Reading side-chain replacements in a minibinder for Hypoxic response protein 1

The target is Hypoxic response protein 1 from Piscirickettsia.

Target sequence: MTIVKDIMTSPVITGHMDSTIGEIYSFFKSKNIHHLPIVHDNHLAGLISDSDIVMALSPYWGTAAEQNRDTDTANRLAHQIMTRHPICTQANESIETAAKRILQKDVSCLPVLDEDNSLCGILTWKDIIKHFIQDHLNDADNPLPLINFKDTDSE

Starting binder sequence: QHYNGISKEEFIKMFEKFAKSMGFDDDFIESVVSDEKKQERAYEIFKNLMSLLKKKFKEVEKKEGKSGLGEFFKLNLPEMYNKFLNN

A model of the two together, with the target as the first chain:
Amino acid sequence: MTIVKDIMTSPVITGHMDSTIGEIYSFFKSKNIHHLPIVHDNHLAGLISDSDIVMALSPYWGTAAEQNRDTDTANRLAHQIMTRHPICTQANESIETAAKRILQKDVSCLPVLDEDNSLCGILTWKDIIKHFIQDHLNDADNPLPLINFKDTDSE
Amino acid sequence: QHYNGISKEEFIKMFEKFAKSMGFDDDFIESVVSDEKKQERAYEIFKNLMSLLKKKFKEVEKKEGKSGLGEFFKLNLPEMYNKFLNN
Repeated sequence: MTIVKDIMTSPVITGHMDSTIGEIYSFFKSKNIHHLPIVHDNHLAGLISDSDIVMALSPYWGTAAEQNRDTDTANRLAHQIMTRHPICTQANESIETAAKRILQKDVSCLPVLDEDNSLCGILTWKDIIKHFIQDHLNDADNPLPLINFKDTDSE
Repeated sequence: QHYNGISKEEFIKMFEKFAKSMGFDDDFIESVVSDEKKQERAYEIFKNLMSLLKKKFKEVEKKEGKSGLGEFFKLNLPEMYNKFLNN
């Protein structure tokens, strides 16, 4: 049985509550990441996705048509747009259970918490898909568990 | 078990680009491309995944911005999103 800790992205890149969304956008592009956990006082305070950034930014920001109101949008702070209670998983949870949570909650990633509720990683849909492809391609006797994702409505 | 949107042959032709975007290394990609049994298993996994995701993609198109997973694909993998949505 593979657990979240075995395949999660670690170490996790985090942001600060006072980072601007313009800085976070630039950071997403330069690091080629799509999700940024926000940490405050050593605790997970929120989560920002690239979709959140795109929805928050003006389409004119960084263009010749940019005005002060477009720049003001990019200067908003992470804590003003972040998801404050993101859906999380535990480092010791099974990948099958975590994958069902992603589909049931309709999210693209799960911050990963250890036993002390400290952020120790991030689990993305790419991590899960990569694992299932590797696991099932190399073992012809291994069943294809992805077929059961349709049963996410029952516990 | 032919997925109506993409045939096995079409899938294998695009497999290298898809697998690289997923973070697979070149040795893994070559091992699949050179082995018909692995090609078939990769195609079955792909069809199951796309059956699940196609529902999410249709939810995004029908009700703008309601699916976090669908919006993620629309923003970050638009060629795949549109290709599967239009089939």

No experiment stands behind the structures or binding outcomes given here; all are computed predictions.

1. The binder's Gly68, in helix 4, hydrogen-bonds through its backbone to the target's Asp106. Is binding lower or higher after G68K? Prediction: Higher. Lys68 keeps a backbone hydrogen bond and also rests against Asp106, so the gain may come from having a side chain to offer, although contacts shift elsewhere too. This candidate becomes the parent sequence, on which further replacements are made.

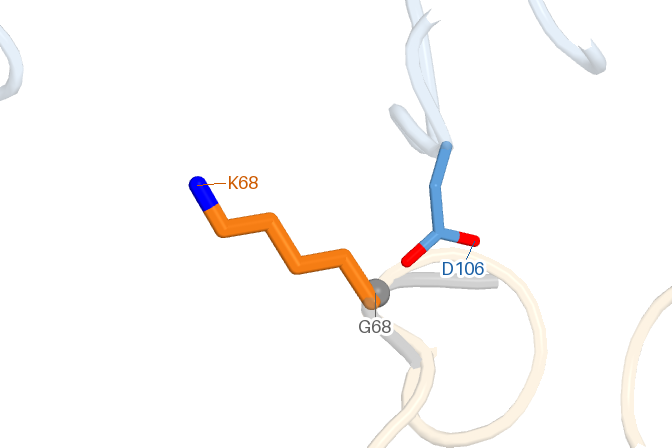
G68K beside the target's Asp106, with the old residue in gray, the new side chain in orange and the target in blue. The close-ups each come from a single predicted structure, whose polar contacts are dashed; some don't hold up in repeat predictions, and the text doesn't count them.

2. The binder's Glu59, in helix 3, lies near a like charge, the target's Asp153. Where does E59P land relative to the parent sequence? Prediction: Far below it. No reliable bound arrangement emerges. Proline removes the repulsion but probably disrupts the helix, since it cannot donate a backbone hydrogen bond. Glu59 stays.

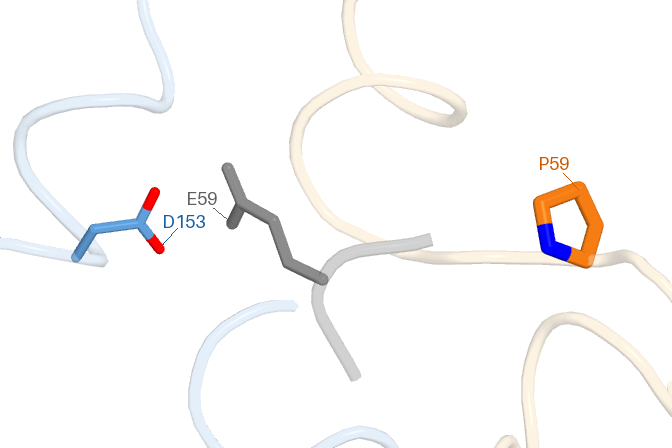
E59P laid onto the parent's pose, near the target's Asp153.

3. The binder's Ser67, in the loop before helix 4, hydrogen-bonds to the target's Asp106. Would S67E help or hurt the interaction? Prediction: Hurt, and badly. The binder cannot be placed with confidence, plausibly because a hydrogen-bond donor gives way to a larger side chain that repels the aspartate. Ser67 is kept.

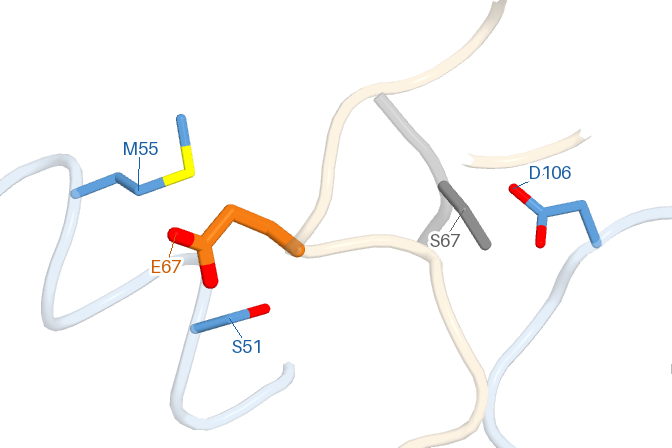
S67E laid onto the parent's pose, with the target's Ser51, Met55 and Asp106.

4. The binder's Leu52, in helix 3, leans on the target's Phe149. Is L52Y likely to harm binding? Prediction: No, it is likely neutral. Tyrosine still meets Phe149 and also reaches the target's Leu103 and Thr152. There seems to be room for a ring but no reward for it, and the parent sequence stands.

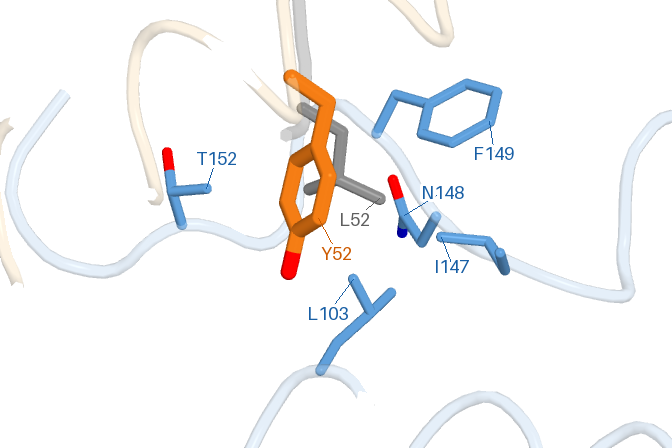
L52Y with the target's Leu103, Phe149 and Thr152.

5. The binder's Arg41, in helix 3, touches the target's Leu137, Ala140 and Leu144 and hydrogen-bonds to the backbone of its Asn142. Is binding diminished by R41L? Prediction: No, it is about the same. Leucine retains only the Leu137 contact, which suggests that arginine's other contacts contribute little on balance. The replacement is not carried forward.

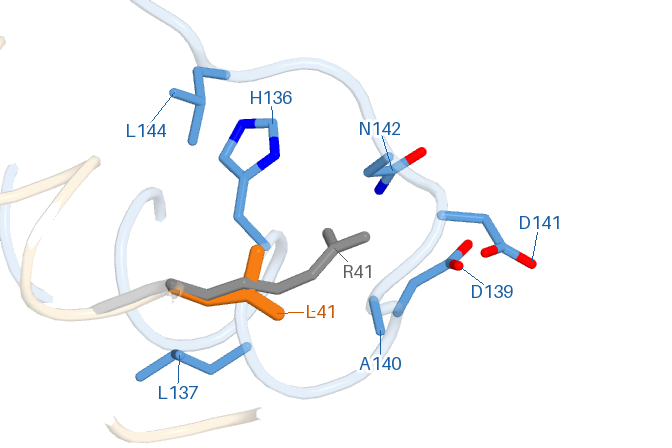
R41L with the target's Leu137, Ala140, Asn142 and Leu144.

6. The binder's Leu53, in helix 3, contacts the target's Trp125, while Leu75, in binder helix 4, contacts the target's Asp50 and Ser51. Does a candidate with L53Q and L75V gain or lose affinity? Prediction: It loses a great deal. No dependable complex is modelled. Glutamine brings polarity to a hydrophobic position, and valine is shorter and less suited to a helix, so either could be responsible. Both are dropped.

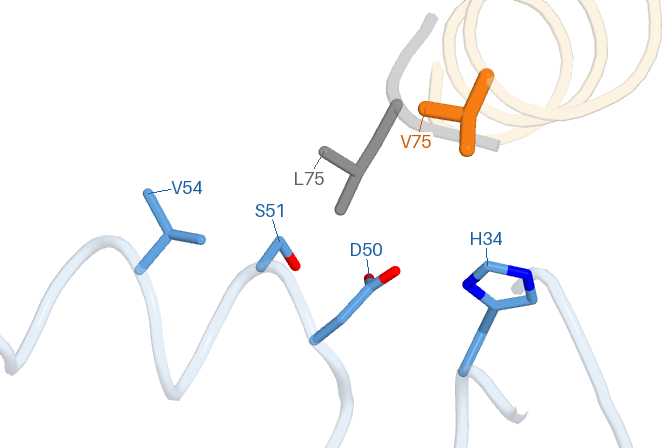
L75V with the target's His34, Asp50, Ser51 and Val54.

7. The binder's Asn76, in helix 4, hydrogen-bonds to the target's His34 and Asp50. Is binding lower or higher after N76S? Prediction: Much lower. The binder's placement becomes uncertain. Serine is still polar, but it may be too short to reach partners across the interface. Asn76 remains.

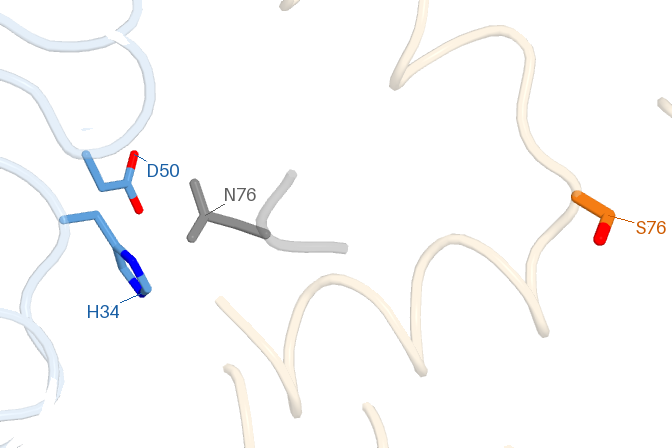
N76S laid onto the parent's pose, with the target's His34 and Asp50.

8. The binder's Lys68 lies against the target's Asp106 and makes a backbone hydrogen bond to it. Where does K68Y land relative to the parent sequence? Prediction: On par. Tyrosine preserves both interactions, touches the target's Val107 and hydrogen-bonds to its Ser49. In this setting, reach and a polar tip may matter more than charge. Lys68 stays.

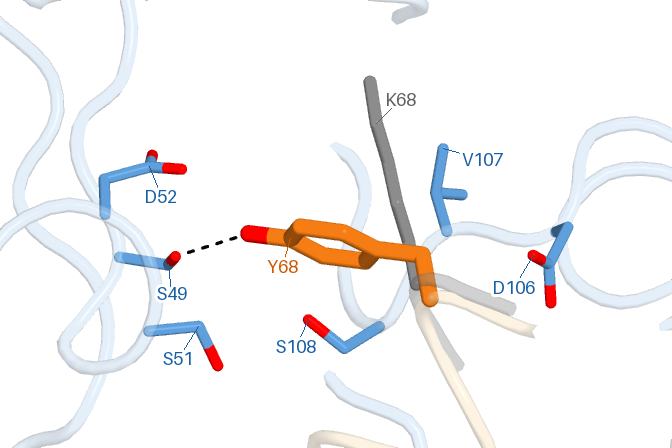
K68Y with the target's Ser49, Asp106 and Val107.

9. The replacement S67W puts a large aromatic group where the binder's loop serine hydrogen-bonds to the target's Asp106. Would it help or hurt? Prediction: Hurt, severely. No trustworthy binding mode is found. Tryptophan is probably too bulky to reproduce serine's close polar contact, and it is set aside.

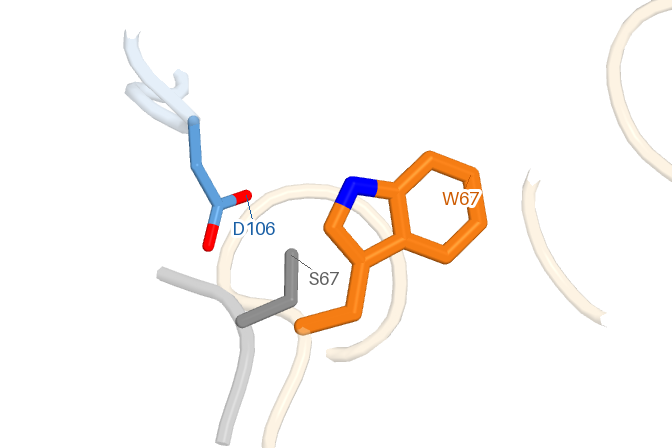
S67W beside the target's Asp106.

10. The replacement S67R gives the same binder position a charge opposite to that of serine's partner, the target's Asp106. Is it likely to harm binding? Prediction: Yes, likely very harmful. Again the complex is poorly defined. With acidic, aromatic and basic replacements all failing, serine's small size and hydrogen-bond geometry appear to be what counts. The parent sequence is unchanged.

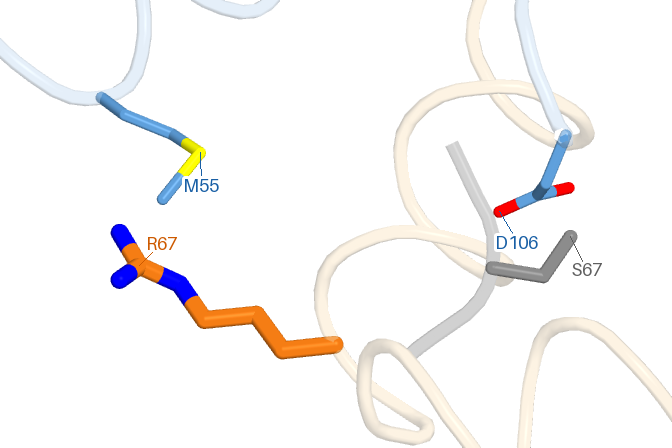
S67R laid onto the parent's pose, with the target's Met55 and Asp106.

11. The binder's Met22, in helix 1, sits against the target's Lys126 and Ile129, and Val60, in binder helix 3, meets the target's Asp106. Is binding diminished by M22L together with V60A? Prediction: No, it is enhanced. Leu22 keeps methionine's partners and Ala60 only grazes Asp106, so the contacts do not explain the gain. Alanine's preference for helices might contribute, but neither replacement is tested alone. Both enter the parent sequence.

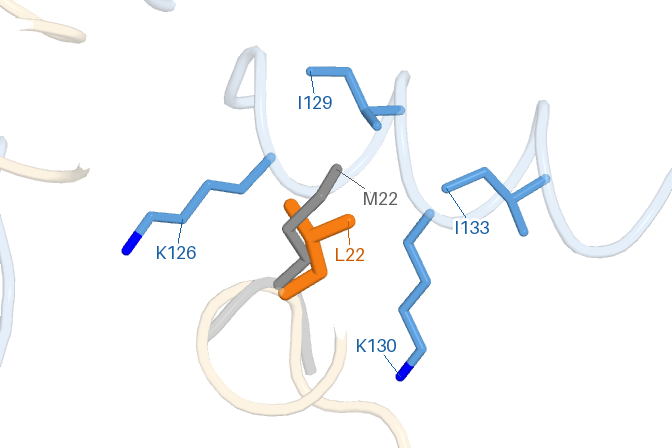
M22L with the target's Lys126, Ile129, Lys130 and Ile133.

12. The binder's Asn76 still hydrogen-bonds to the target's His34 and Asp50. Does the N76D candidate gain or lose affinity? Prediction: Neither; affinity is essentially unchanged. Aspartate trades those bonds for a salt bridge with the target's Lys126. Unlike serine, it matches asparagine's length, which may let it find a compensating partner. Asn76 is retained.

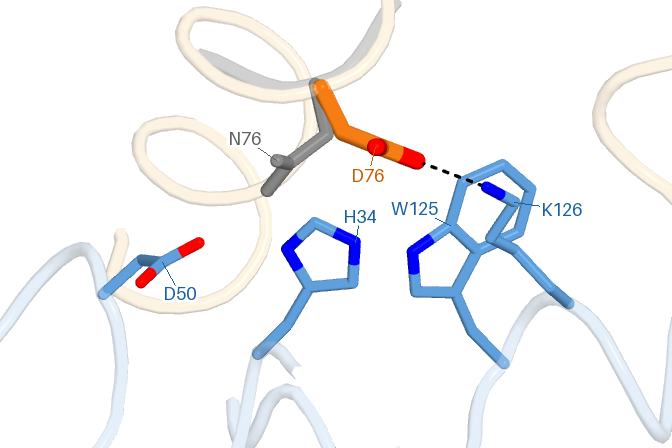
N76D with the target's His34, Asp50, Trp125 and Lys126.

13. The binder's Phe72, in helix 4, nestles against the target's His34, His35, Ser108 and Lys126. Is binding lower or higher after F72E? Prediction: Higher. Glu72 hydrogen-bonds to the target's Ser49 and Ser51 and to the backbone of its Asp50 and Ser51. The binder's Lys68 now also bonds to both serines and forms a salt bridge with the target's Asp52. This network apparently outweighs the like charge of Asp50 nearby and the loss of that residue's bond to the binder's Asn76. The candidate becomes the parent sequence.

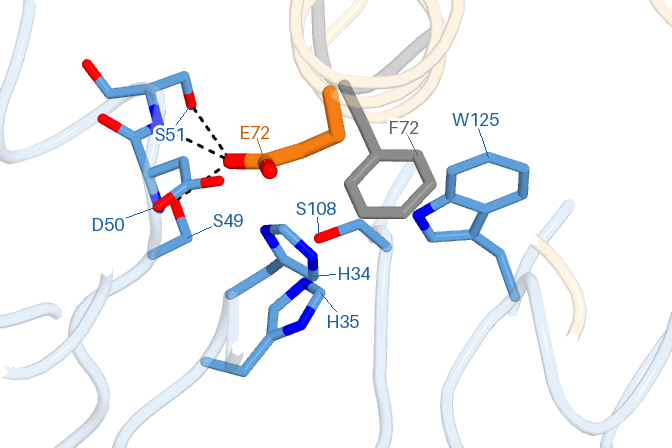
F72E with the target's His34, His35, Ser49, Asp50, Ser51 and Ser108.

14. The binder's Leu53, in helix 3, now only brushes the target's Leu103. Where does L53G land relative to the parent sequence? Prediction: Far below it. Glycine makes no lasting target contact, and the binder's Glu72 loses its packing against the target's Ser51. These changes seem too small for such a fall, so leucine probably supports the binder's own fold, a role that would also fit the result for the pair containing L53Q. Leu53 stays.

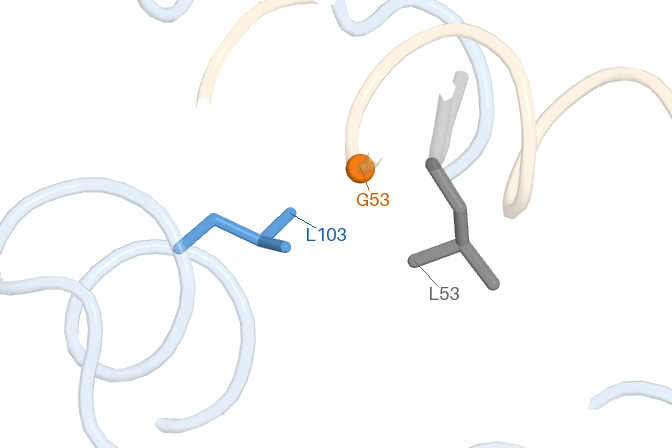
L53G beside the target's Leu103.

15. The binder's Glu72 hydrogen-bonds along the target's Ser49, Asp50 and Ser51, despite sharing the aspartate's charge. Would E72K help or hurt? Prediction: Hurt, by a wide margin. No convincing complex results. Lysine might complement Asp50, but it cannot accept hydrogen bonds as glutamate does, and it may repel the binder's Lys68 one helical turn away. Glu72 is kept.

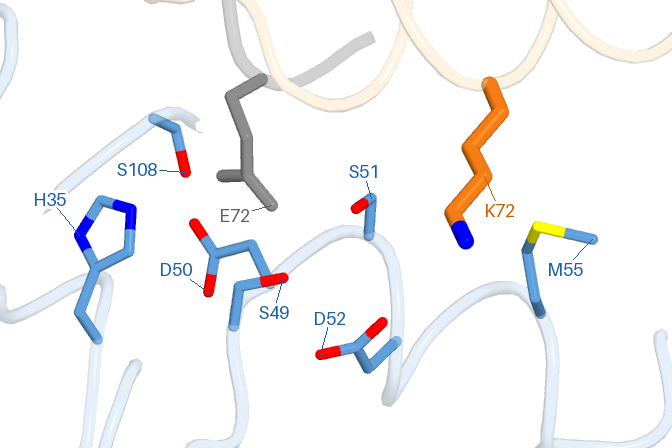
E72K laid onto the parent's pose, with the target's Ser49, Asp50, Ser51 and Asp52.

16. The binder's Ile45, in helix 3, contacts the target's Phe132, Ile133, His136 and Leu137, while the binder's Lys68 engages the target's Ser49, Ser51, Asp52 and Asp106. Is I45V with K68H likely to harm binding? Prediction: Yes, likely harmful. Of those target partners, Val45 keeps only Ile133 and His136, and His68 only Asp106. Both side chains are shorter, so lost hydrophobic packing, lost polar bonds or both could account for the decline. Neither is adopted.

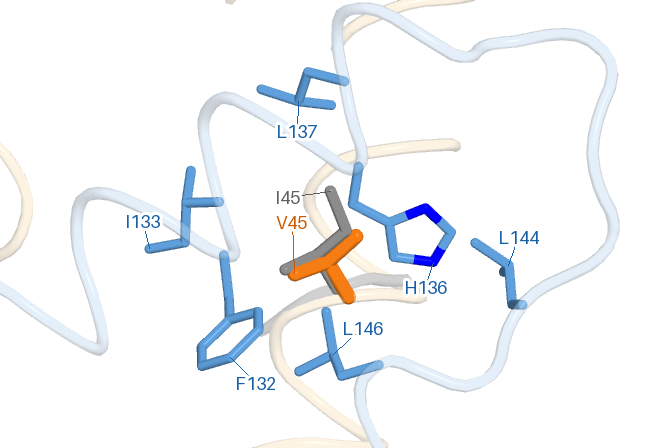
I45V with the target's Phe132, Ile133, His136 and Leu137.

17. The replacement K68V, made alone, removes the binder amine that bonds to the target's Ser49, Ser51 and Asp52. Is binding diminished? Prediction: Yes, greatly. The binder finds no well-defined position on the target. Valine lacks the reach and polar tip that lysine and tyrosine share, and its branching may also unsettle the start of helix 4. Lys68 remains.

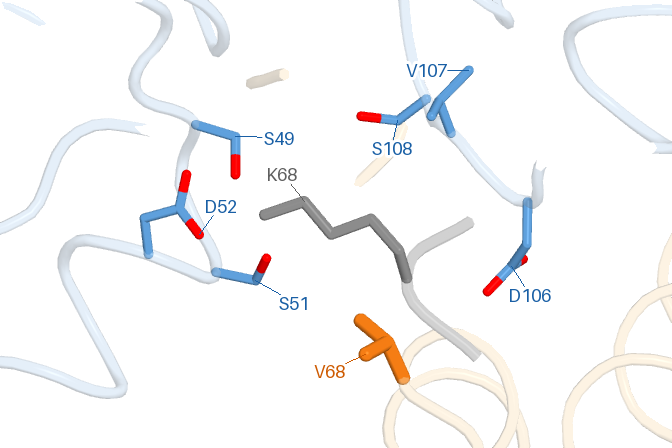
K68V laid onto the parent's pose, with the target's Ser49, Ser51, Asp52 and Asp106.

The best design overall is candidate 13, which carries M22L, V60A, G68K and F72E and is predicted to bind far better than the starting binder.

Final binder sequence: QHYNGISKEEFIKMFEKFAKSLGFDDDFIESVVSDEKKQERAYEIFKNLMSLLKKKFKEAEKKEGKSKLGEEFKLNLPEMYNKFLNN

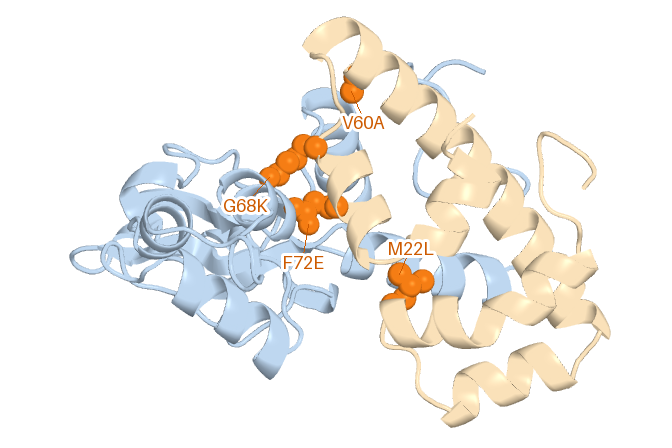
The whole final complex, with the target in pale blue, the binder in pale orange and the side chains that differ from the start as orange spheres.

For this target, the predictions favor a precise set of polar side chains in and just before the binder's helix 4. Position 67 does best with a small serine facing the target's Asp106. Position 68 prefers a long, polar-tipped side chain, and lysine there works with glutamate at 72 to engage the target from Ser49 to Asp52. Binder position 76 accepts asparagine or aspartate.

The modelled interface also has a hydrophobic side. The binder's Leu22, Phe24, Ile45 and Leu49 cover the target helix from Lys126 to Leu137, and the binder's Leu69, Phe73 and Leu77 gather around the target's Trp125, although none of these positions is varied alone. Binder positions 41 and 52 each tolerate the one replacement tried, so a longer list of contacts need not mean stronger predicted binding.

The predictions argue against large side chains at binder position 67, valine at 68, lysine at 72 and serine at 76, even where a new charge looks complementary to a nearby target aspartate. They also favor keeping helix 3 intact, with leucine at 53 and no proline at 59, however little those positions touch the target.